# Mutating a minibinder along the edge strand of a DUF6978 protein

The binder covered the C-terminal strand of a DUF6978 family protein from *Ruminococcus*, together with an adjacent helix and nearby loops. This surface mixed hydrophobic side chains with charged ones. The target sequence shown may represent a single domain.

Target: MGKQVPLSTEQARELIELLKRKVIEQTYYIPNGSGRFEFEVVSDNDQSFVVHVQRKGINHDNCTYLGRLPNGTVLLRLDVGKNLKHYDRKTNTYISGSHLHFYSEEYGTETIPFDVENKELVDICMEFFKEFHIVEPPMVAQVELLT

Starting binder: MKKLKVRVYINDDDDPGDKDGYRKFIFRLDGNTLTVTDGDTTTSQTVTTEDDVIDFLYRVLRRLISSKQLRRLYKVIQKIARRMR

A model of the two together, with the target as the first chain:
């Protein structure tokens, strides 16, 4: 494989906005503790993407949702957590709490705050699917045993 | 006290491409009361056995979602029913 031309910010944005559909019919469950799942989505022009959802760390409310190219290039990432703090290179500011990353050639990423107040991880998952333009997502469920 | 809550998003494979073609259901088991919430509509019934749970959920859901979607919910329905053990 020869060297690839770097992905421009504009190209990444176009890829994010392509309408995408699940490949496999399957129900995915938000992990109850540390865990992950991923699945493939495909656009109308046959571009493949991987959606990855991961829950880890000490706090079970912390979760990462991302959409990437098969080669590993992350196009869009949502980091959920109350204790998160992120330095945004474009604005030279800190973002506290949950935030959404967009691929940026110049800055690596460009980041905005993302309001997840009073939302469950499965609700946030569906919001991420909308941000990644997944128009036919798989079924996603969250199970909670209460005492 | 038996307590379980399940939140599930179900897409409608019979109408692909519709951005609003998915639907959220909330199933709540609180002791012997099983509740299904679909948007603004809540349906409840007293349940005592696994079969009570399965019968109720099937009866409610078959009117709201396709047979294909209902088959994909089998494991969710079983998980709720098994809480009655």
């Amino acid at each position: 494989m020869g060297k690839q031309v770097p992905l421009s910010t504009e190209q990444a944005r176009e890829l994010i906005e392509l309408l995408k559909r699940k490949v496999i019919e399957q129900t995915y469950y938000i992990p109850n503790g540390s865990g992950r799942f991923e699945f493939e989505v495909v656009s109308d022009n046959d571009q493949s993407f991987v959606v990855h959802v991961q829950r880890k760390g000490i706090n079970h409310d912390n979760c990462t949702y991302l959409g990437r190219l098969p080669n590993g290039t992350v196009l869009l990432r949502l980091d959920v957590g109350k204790n998160l703090k992120h330095y945004d290179r474009k604005t030279n500011t800190y973002i506290s709490g949950s935030h959404l990353h967009f691929y940026s050639e110049e800055y690596g990423t460009e980041t905005i705050p993302f309001d997840v107040e009073n939302k469950e991880l499965v609700d946030i998952c569906m919001e991420f699917f909308k941000e990644f333009h997944i128009v036919e997502p798989p079924m996603v469920a969250q199970v909670e045993l209460l005492t | 006290m038996k307590k379980l809550k399940v939140r599930v998003y179900i897409n409608d494979d019979d109408d692909p491409g519709d951005k609003d073609g998915y639907r959220k259901f909330i199933f709540r088991l609180d002791g012997n009361t099983l509740t299904v919430t679909d948007g603004d509509t809540t349906t409840s019934q007293t349940v005592t056995t696994e079969d009570d749970v399965i019968d109720f959920l099937y009866r409610v859901l078959r009117r709201l979602i396709s047979s294909k979607q209902l088959r994909r919910l089998y494991k969710v329905i079983q998980k709720i029913a098994r809480r009655m053990r």

The first strand of the 85-residue minibinder paired with the target's strand through backbone hydrogen bonds, flanked by the binder's second strand and second helix. All structures and binding effects came from computational prediction, so they are plausible estimates rather than measurements. A script chose the mutations, and each candidate was compared with the current lead, initially the starting binder.

## 1. I26T/K79I

Binder I26, in the second strand, made no steady target contact, while K79, in the second helix, lay against the target's V143. The candidate far outperformed the start in silico and became the current lead. I79 reached both Y29 and V143 of the target, and T26 made no contact. A branched hydrocarbon probably suited this hydrophobic patch better than lysine, although neither mutation was tested alone.

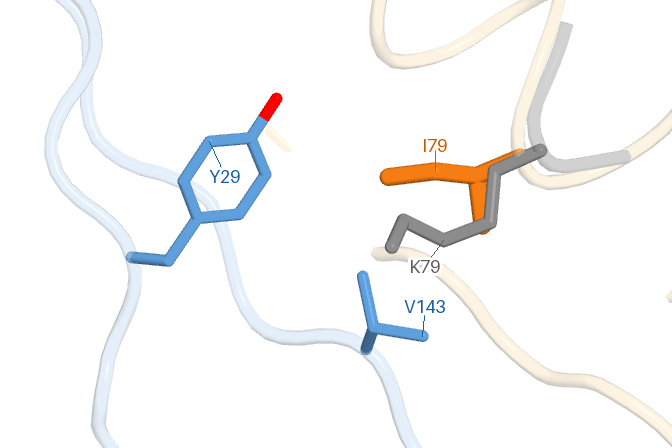
K79I beside target Y29 and V143, with the old side chain gray, the new one orange and target residues blue. Only one of the repeated predictions is pictured each time, with dashes for its possible hydrogen bonds; the text follows the consensus of the predictions, so the two can differ.

## 2. V6R/Y9W

In the binder's first strand, V6 touched target V143, while Y9 contacted target V122, D123, M126 and V140 and hydrogen-bonded to D123. Predicted affinity fell sharply, and the lead was retained. The variant could not be placed reliably on the target. Charge beside V143 or a bulky indole against the helix may have disrupted the pairing.

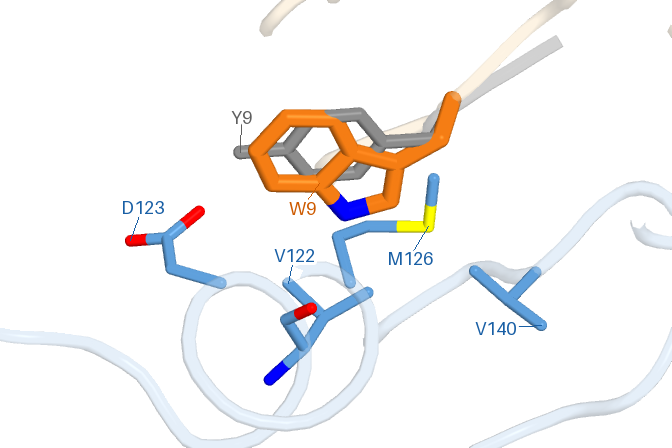
Y9W, laid onto the earlier design's pose, with target V122, D123, M126 and V140.

## 3. L4R/Y9M/V76F

Binder L4, in the first strand, rested on target L145, and Y9 faced the target helix. V76, in the second helix, only grazed target Y29 and M139. The combination was predicted to be strongly deleterious and was dropped. With no dependable binding geometry, the cause remained unclear, though arginine seemed a poor partner for L145.

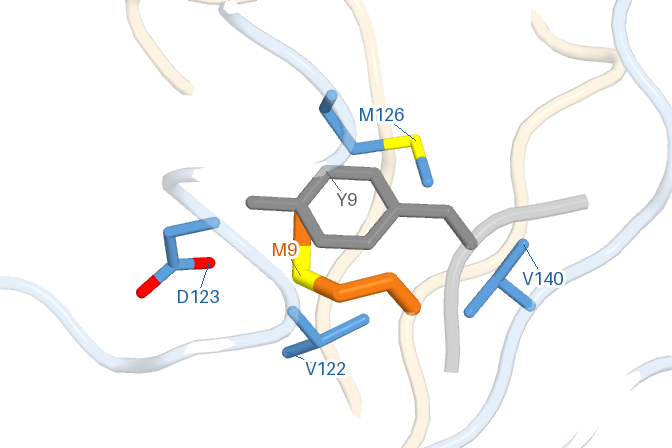
Y9M with target V122, D123, M126 and V140.

## 4. K24R/V76F

Binder K24, in the second strand, scarcely reached target D123, and V76 had only its marginal contacts. This pair was predicted to be neutral, leaving the lead unchanged. R24 formed a salt bridge with D123, and F76 settled against target Y29 and A141. However, binder L73 and I79 lost their packing, which may have cancelled those gains.

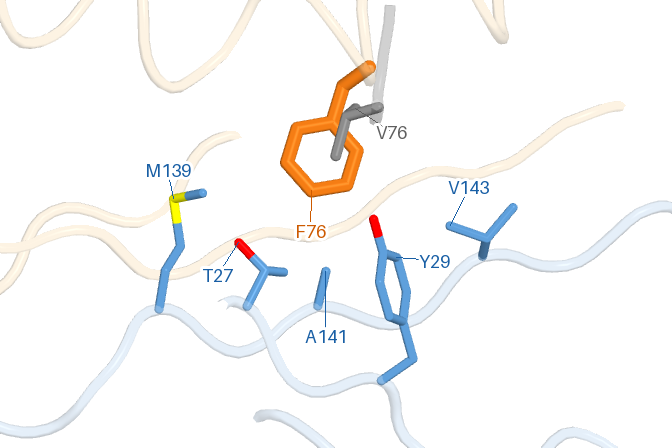
V76F with target T27, Y29, M139, A141 and V143.

## 5. K3Y/P16I/R83E

Binder K3, early in the first strand, touched target L146 and paired with its backbone. Loop residue P16 had no steady contact, and R83, in the second helix, leaned on target L145. The candidate ranked lower and was set aside. Y3 kept the lysine's contacts and I16 made none, but E83 hardly reached L145. The shorter, acidic side chain may have covered that leucine less well.

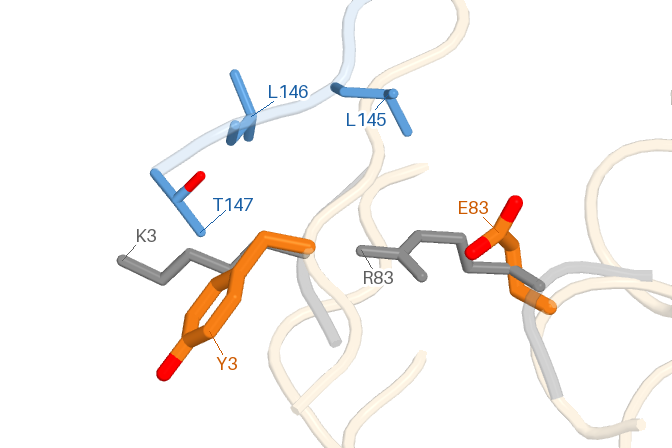
K3Y and R83E with target L145, L146 and T147.

## 6. K3I/K5R/Y9A

All three positions paired with the target backbone: binder K3 with L146, K5 with E144 and Y9 with V140. K3 also packed against L146, K5 formed a salt bridge with target E120, and Y9 lay across the target helix.

This was a better predicted binder and became the current lead. The backbone bonds survived. R5 formed a salt bridge with E144 and took over the packing against L146, while A9 touched M126. Binder R7 and K24 gained salt bridges with E120. Removing the tyrosine may have let the strands settle together, but the three contributions could not be separated.

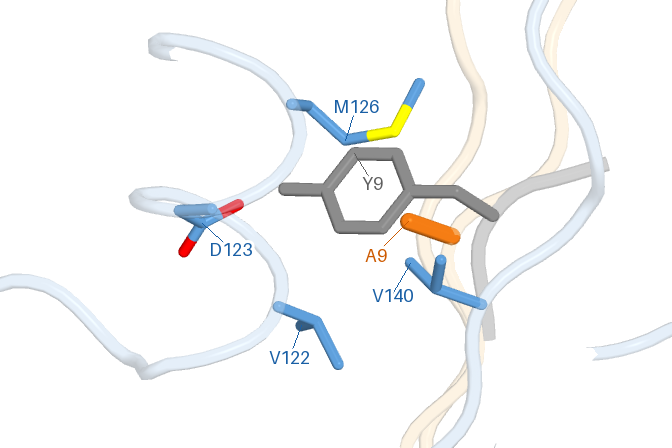
Y9A with target V122, D123, M126 and V140.

## 7. I3K/A9M

Binder I3 contacted target L146 only through the backbone, and A9 touched target M126. The variant underperformed badly in silico and was discarded. K3 regained packing on L146 and M9 reached target V122, but binder L4 lost L145, and K24 lost E120 and V122. The longer residue at position 9 plausibly displaced its neighbours.

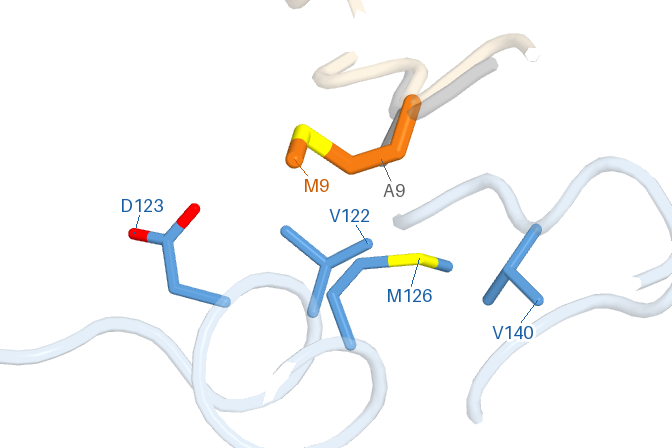
A9M with target V122, D123, M126 and V140.

## 8. V6I/P16S

Binder V6 lay against target V143, while P16 had no lasting contact. Predicted affinity was essentially unchanged, so the lead stood. I6 kept the V143 contact and S16 added none. Position 6 apparently accepted either β-branched hydrophobic residue, both being well suited to strands.

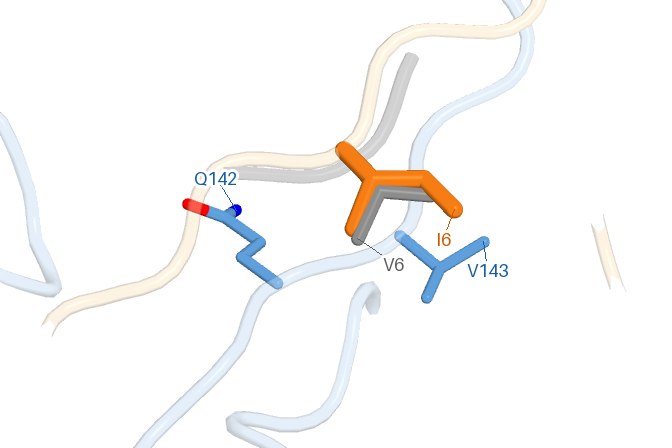
V6I with target Q142 and V143.

## 9. I3K/V6I/Y22W

Binder I3 paired with target L146, and V6 touched V143. Y22, in the binder's second strand, hydrogen-bonded to target D123 and rested on M126. The result was a poorer predicted binder and was not kept. W22 retained the hydrogen bond and spread over target D123, M126 and E127, while the other two positions kept their contacts. These contacts did not explain the decline, but the earlier tolerance of V6I pointed toward I3K or Y22W.

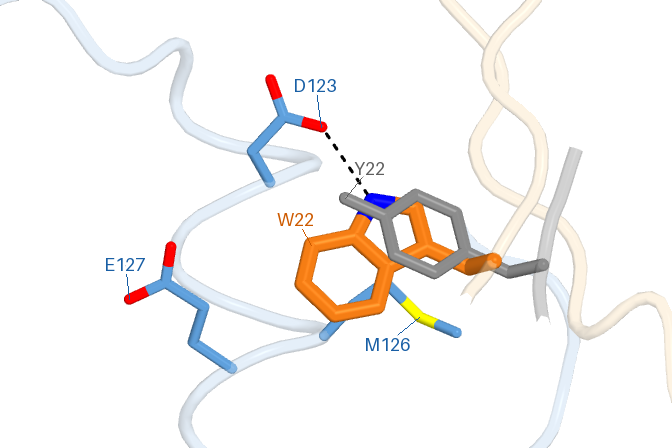
Y22W with target D123, M126 and E127.

## 10. L4R/R5L

Binder L4 covered target L145, while R5 formed a salt bridge with target E144 and lay along L146. Exchanging the two residues was predicted to be highly deleterious, and the lead remained. R4 still touched L145, but L5 kept only the backbone bond. Neighbouring strand side chains point in opposite directions, so the swap probably mismatched both faces, placing charge beside leucine and hydrocarbon beside glutamate.

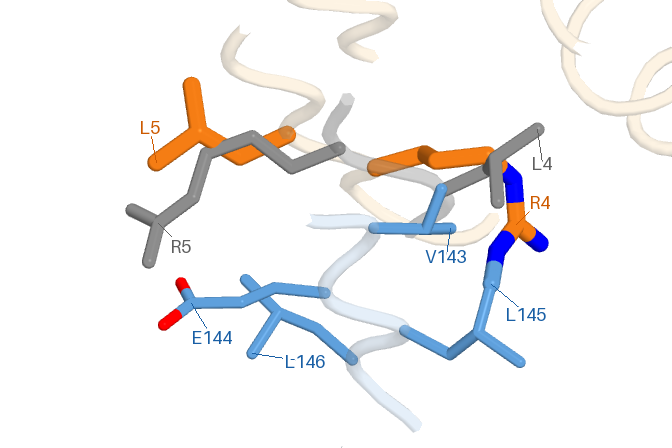
R5L and L4R with target V143, E144, L145 and L146.

## 11. I3K/N11E/T49S

Binder I3 paired with target L146, N11 in the first strand touched target P137, and loop residue T49 made no steady contact. The candidate ranked below the lead and was dropped. E11 kept P137 and added a salt bridge with target K22, with no contact changes at the other sites. The interface offered no clear explanation, although I3K had again accompanied a decline.

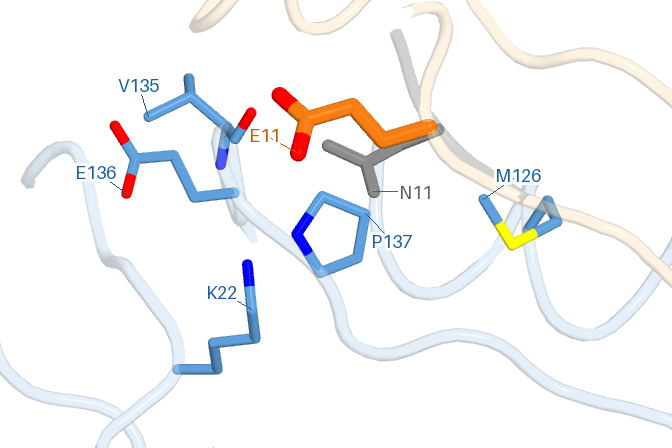
N11E with target K22, M126, V135, E136 and P137.

## 12. K24T/L73F/R83L

Binder K24 formed salt bridges with target E120 and D123 and touched V122. In the binder's second helix, L73 met target M139 and R83 brushed L145. The candidate ranked level with the lead and did not replace it. T24 hydrogen-bonded to D123, F73 kept M139, and L83 lost contact. New interactions of binder R72 with target P137 and M139 may have offset the missing salt bridges.

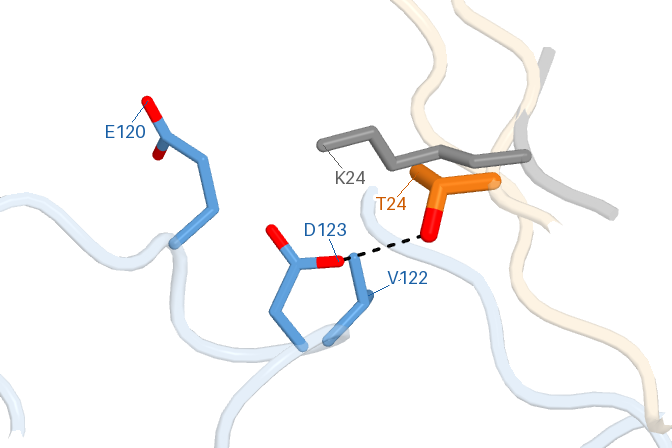
K24T with target E120, V122 and D123.

## 13. R5K/I10A

Binder R5 engaged target E144 and L146, and I10, in the first strand, lay against target M139. Predicted affinity fell, and neither mutation was kept. K5 retained the backbone bond and L146 packing but lost the salt bridge, while A10 still touched M139. The shorter reach of lysine or the smaller hydrophobic surface of alanine could have been responsible.

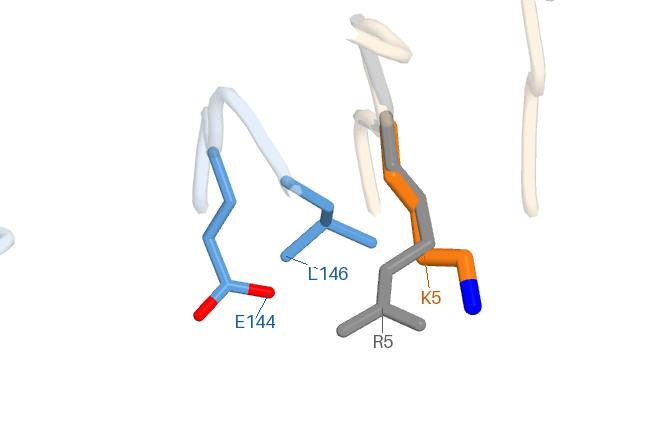
R5K with target E144 and L146.

## 14. N11E/D38N

Binder N11 touched target P137, whereas D38, in the third strand, had no steady contact. The pair proved neutral in silico, and the lead was unchanged. E11 kept P137, this time without a salt bridge to target K22, and N38 made no contact. This tolerance suggested that I3K or T49S had caused the decline in candidate 11.

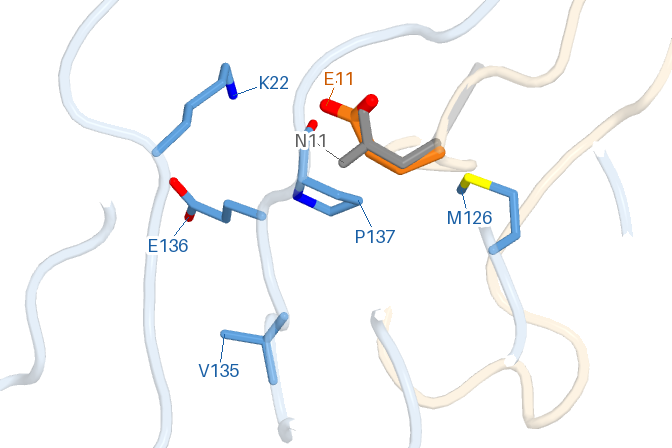
N11E with target K22, M126, V135, E136 and P137.

## 15. A9D/Y22F

Binder A9 and Y22 both touched target M126; A9 also paired with V140, and Y22 hydrogen-bonded to D123. The variant was a much poorer predicted binder and was discarded. D9 lost the backbone bond and placed its negative charge near D123. F22 contacted target M126 and P137 but lacked the hydroxyl needed to bond with D123. Charge repulsion and lost hydrogen bonds probably acted together.

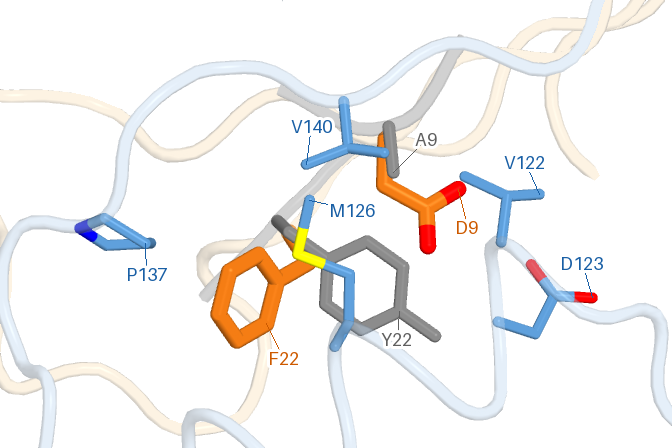
A9D and Y22F with target V122, D123, M126, P137 and V140.

## 16. D20Y/R72K

Binder D20, in a loop, formed a salt bridge with target K130. R72, in the second helix, formed one with target E25 while lying near the like charge of target K22. The pair was predicted to be beneficial and was carried forward as the current lead. Y20 spread across target K130, H133, I134 and V135, whereas K72 reproduced the arginine's contacts. Broader aromatic packing was the likelier source of the gain, though it was not isolated.

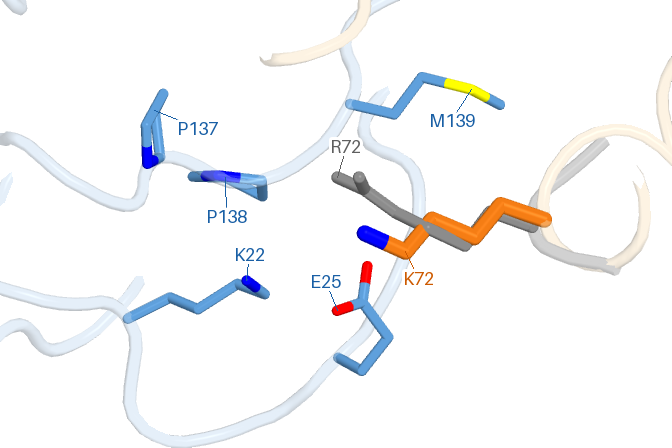
R72K with target K22, E25, P137, P138 and M139.

## 17. R7Y/A9Y

Binder R7, in the first strand, formed salt bridges with target E120 and E144, touched V122 and paired with Q142. A9 lay against target M126. The candidate underperformed in silico, so the lead stood. Y7 exchanged its salt bridges for a hydrogen bond to E120 and added packing on Q142. Y9 regained target V122 and D123, but binder Y22 lost its bond to D123. Lost charge pairing and crowding at the helix were both plausible causes.

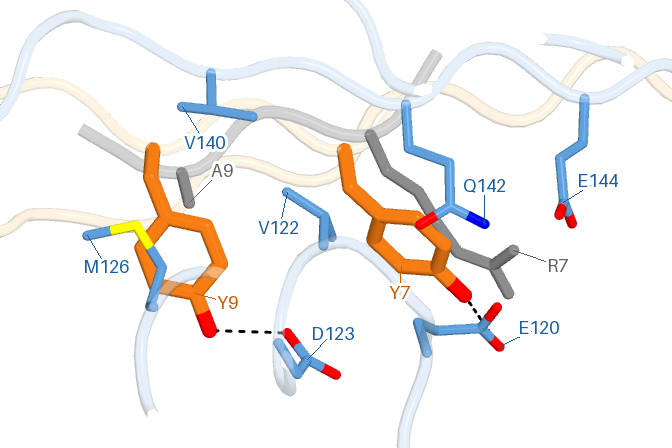
R7Y and A9Y with target E120, V122, D123, M126, V140, Q142 and E144.

## What the predictions favored

Candidate 16 was the best overall, ranking far above the start with a confidently predicted interface. It carried K3I/K5R/Y9A/D20Y/I26T/R72K/K79I.

Final binder: MKILRVRVAINDDDDPGDKYGYRKFTFRLDGNTLTVTDGDTTTSQTVTTEDDVIDFLYRVLRRLISSKQLRKLYKVIQIIARRMR

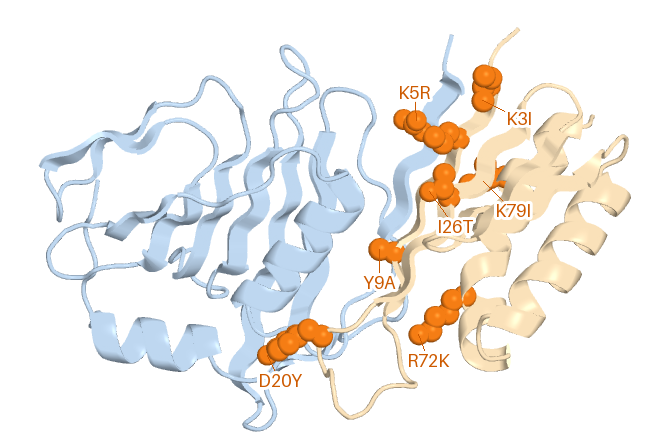
The final complex, with the target pale blue, the binder pale orange and side chains that differ from the start as orange spheres.

The predictions favored an intact backbone pairing of binder positions 3, 5, 7 and 9 with target L146, E144, Q142 and V140. On one face, they favored hydrophobic residues at binder positions 4, 6 and 10 against target L145, V143 and M139, supported by isoleucine at 79 against Y29 and V143. On the other, they favored arginines at 5 and 7 near the target's glutamates, alanine at 9, and tyrosine at 22 bonded to target D123. The best design also had isoleucine at 3 and a tyrosine at 20 covering target K130 and the following loop.

Combinations that put arginine at binder position 4 or 6, restored lysine at 3, or replaced alanine at 9 with a larger or acidic residue were disfavored. Positions 11, 24, 73 and 76 appeared more tolerant. Because every candidate combined mutations, these preferences remained inferences, and additional contacts alone did not ensure higher predicted affinity.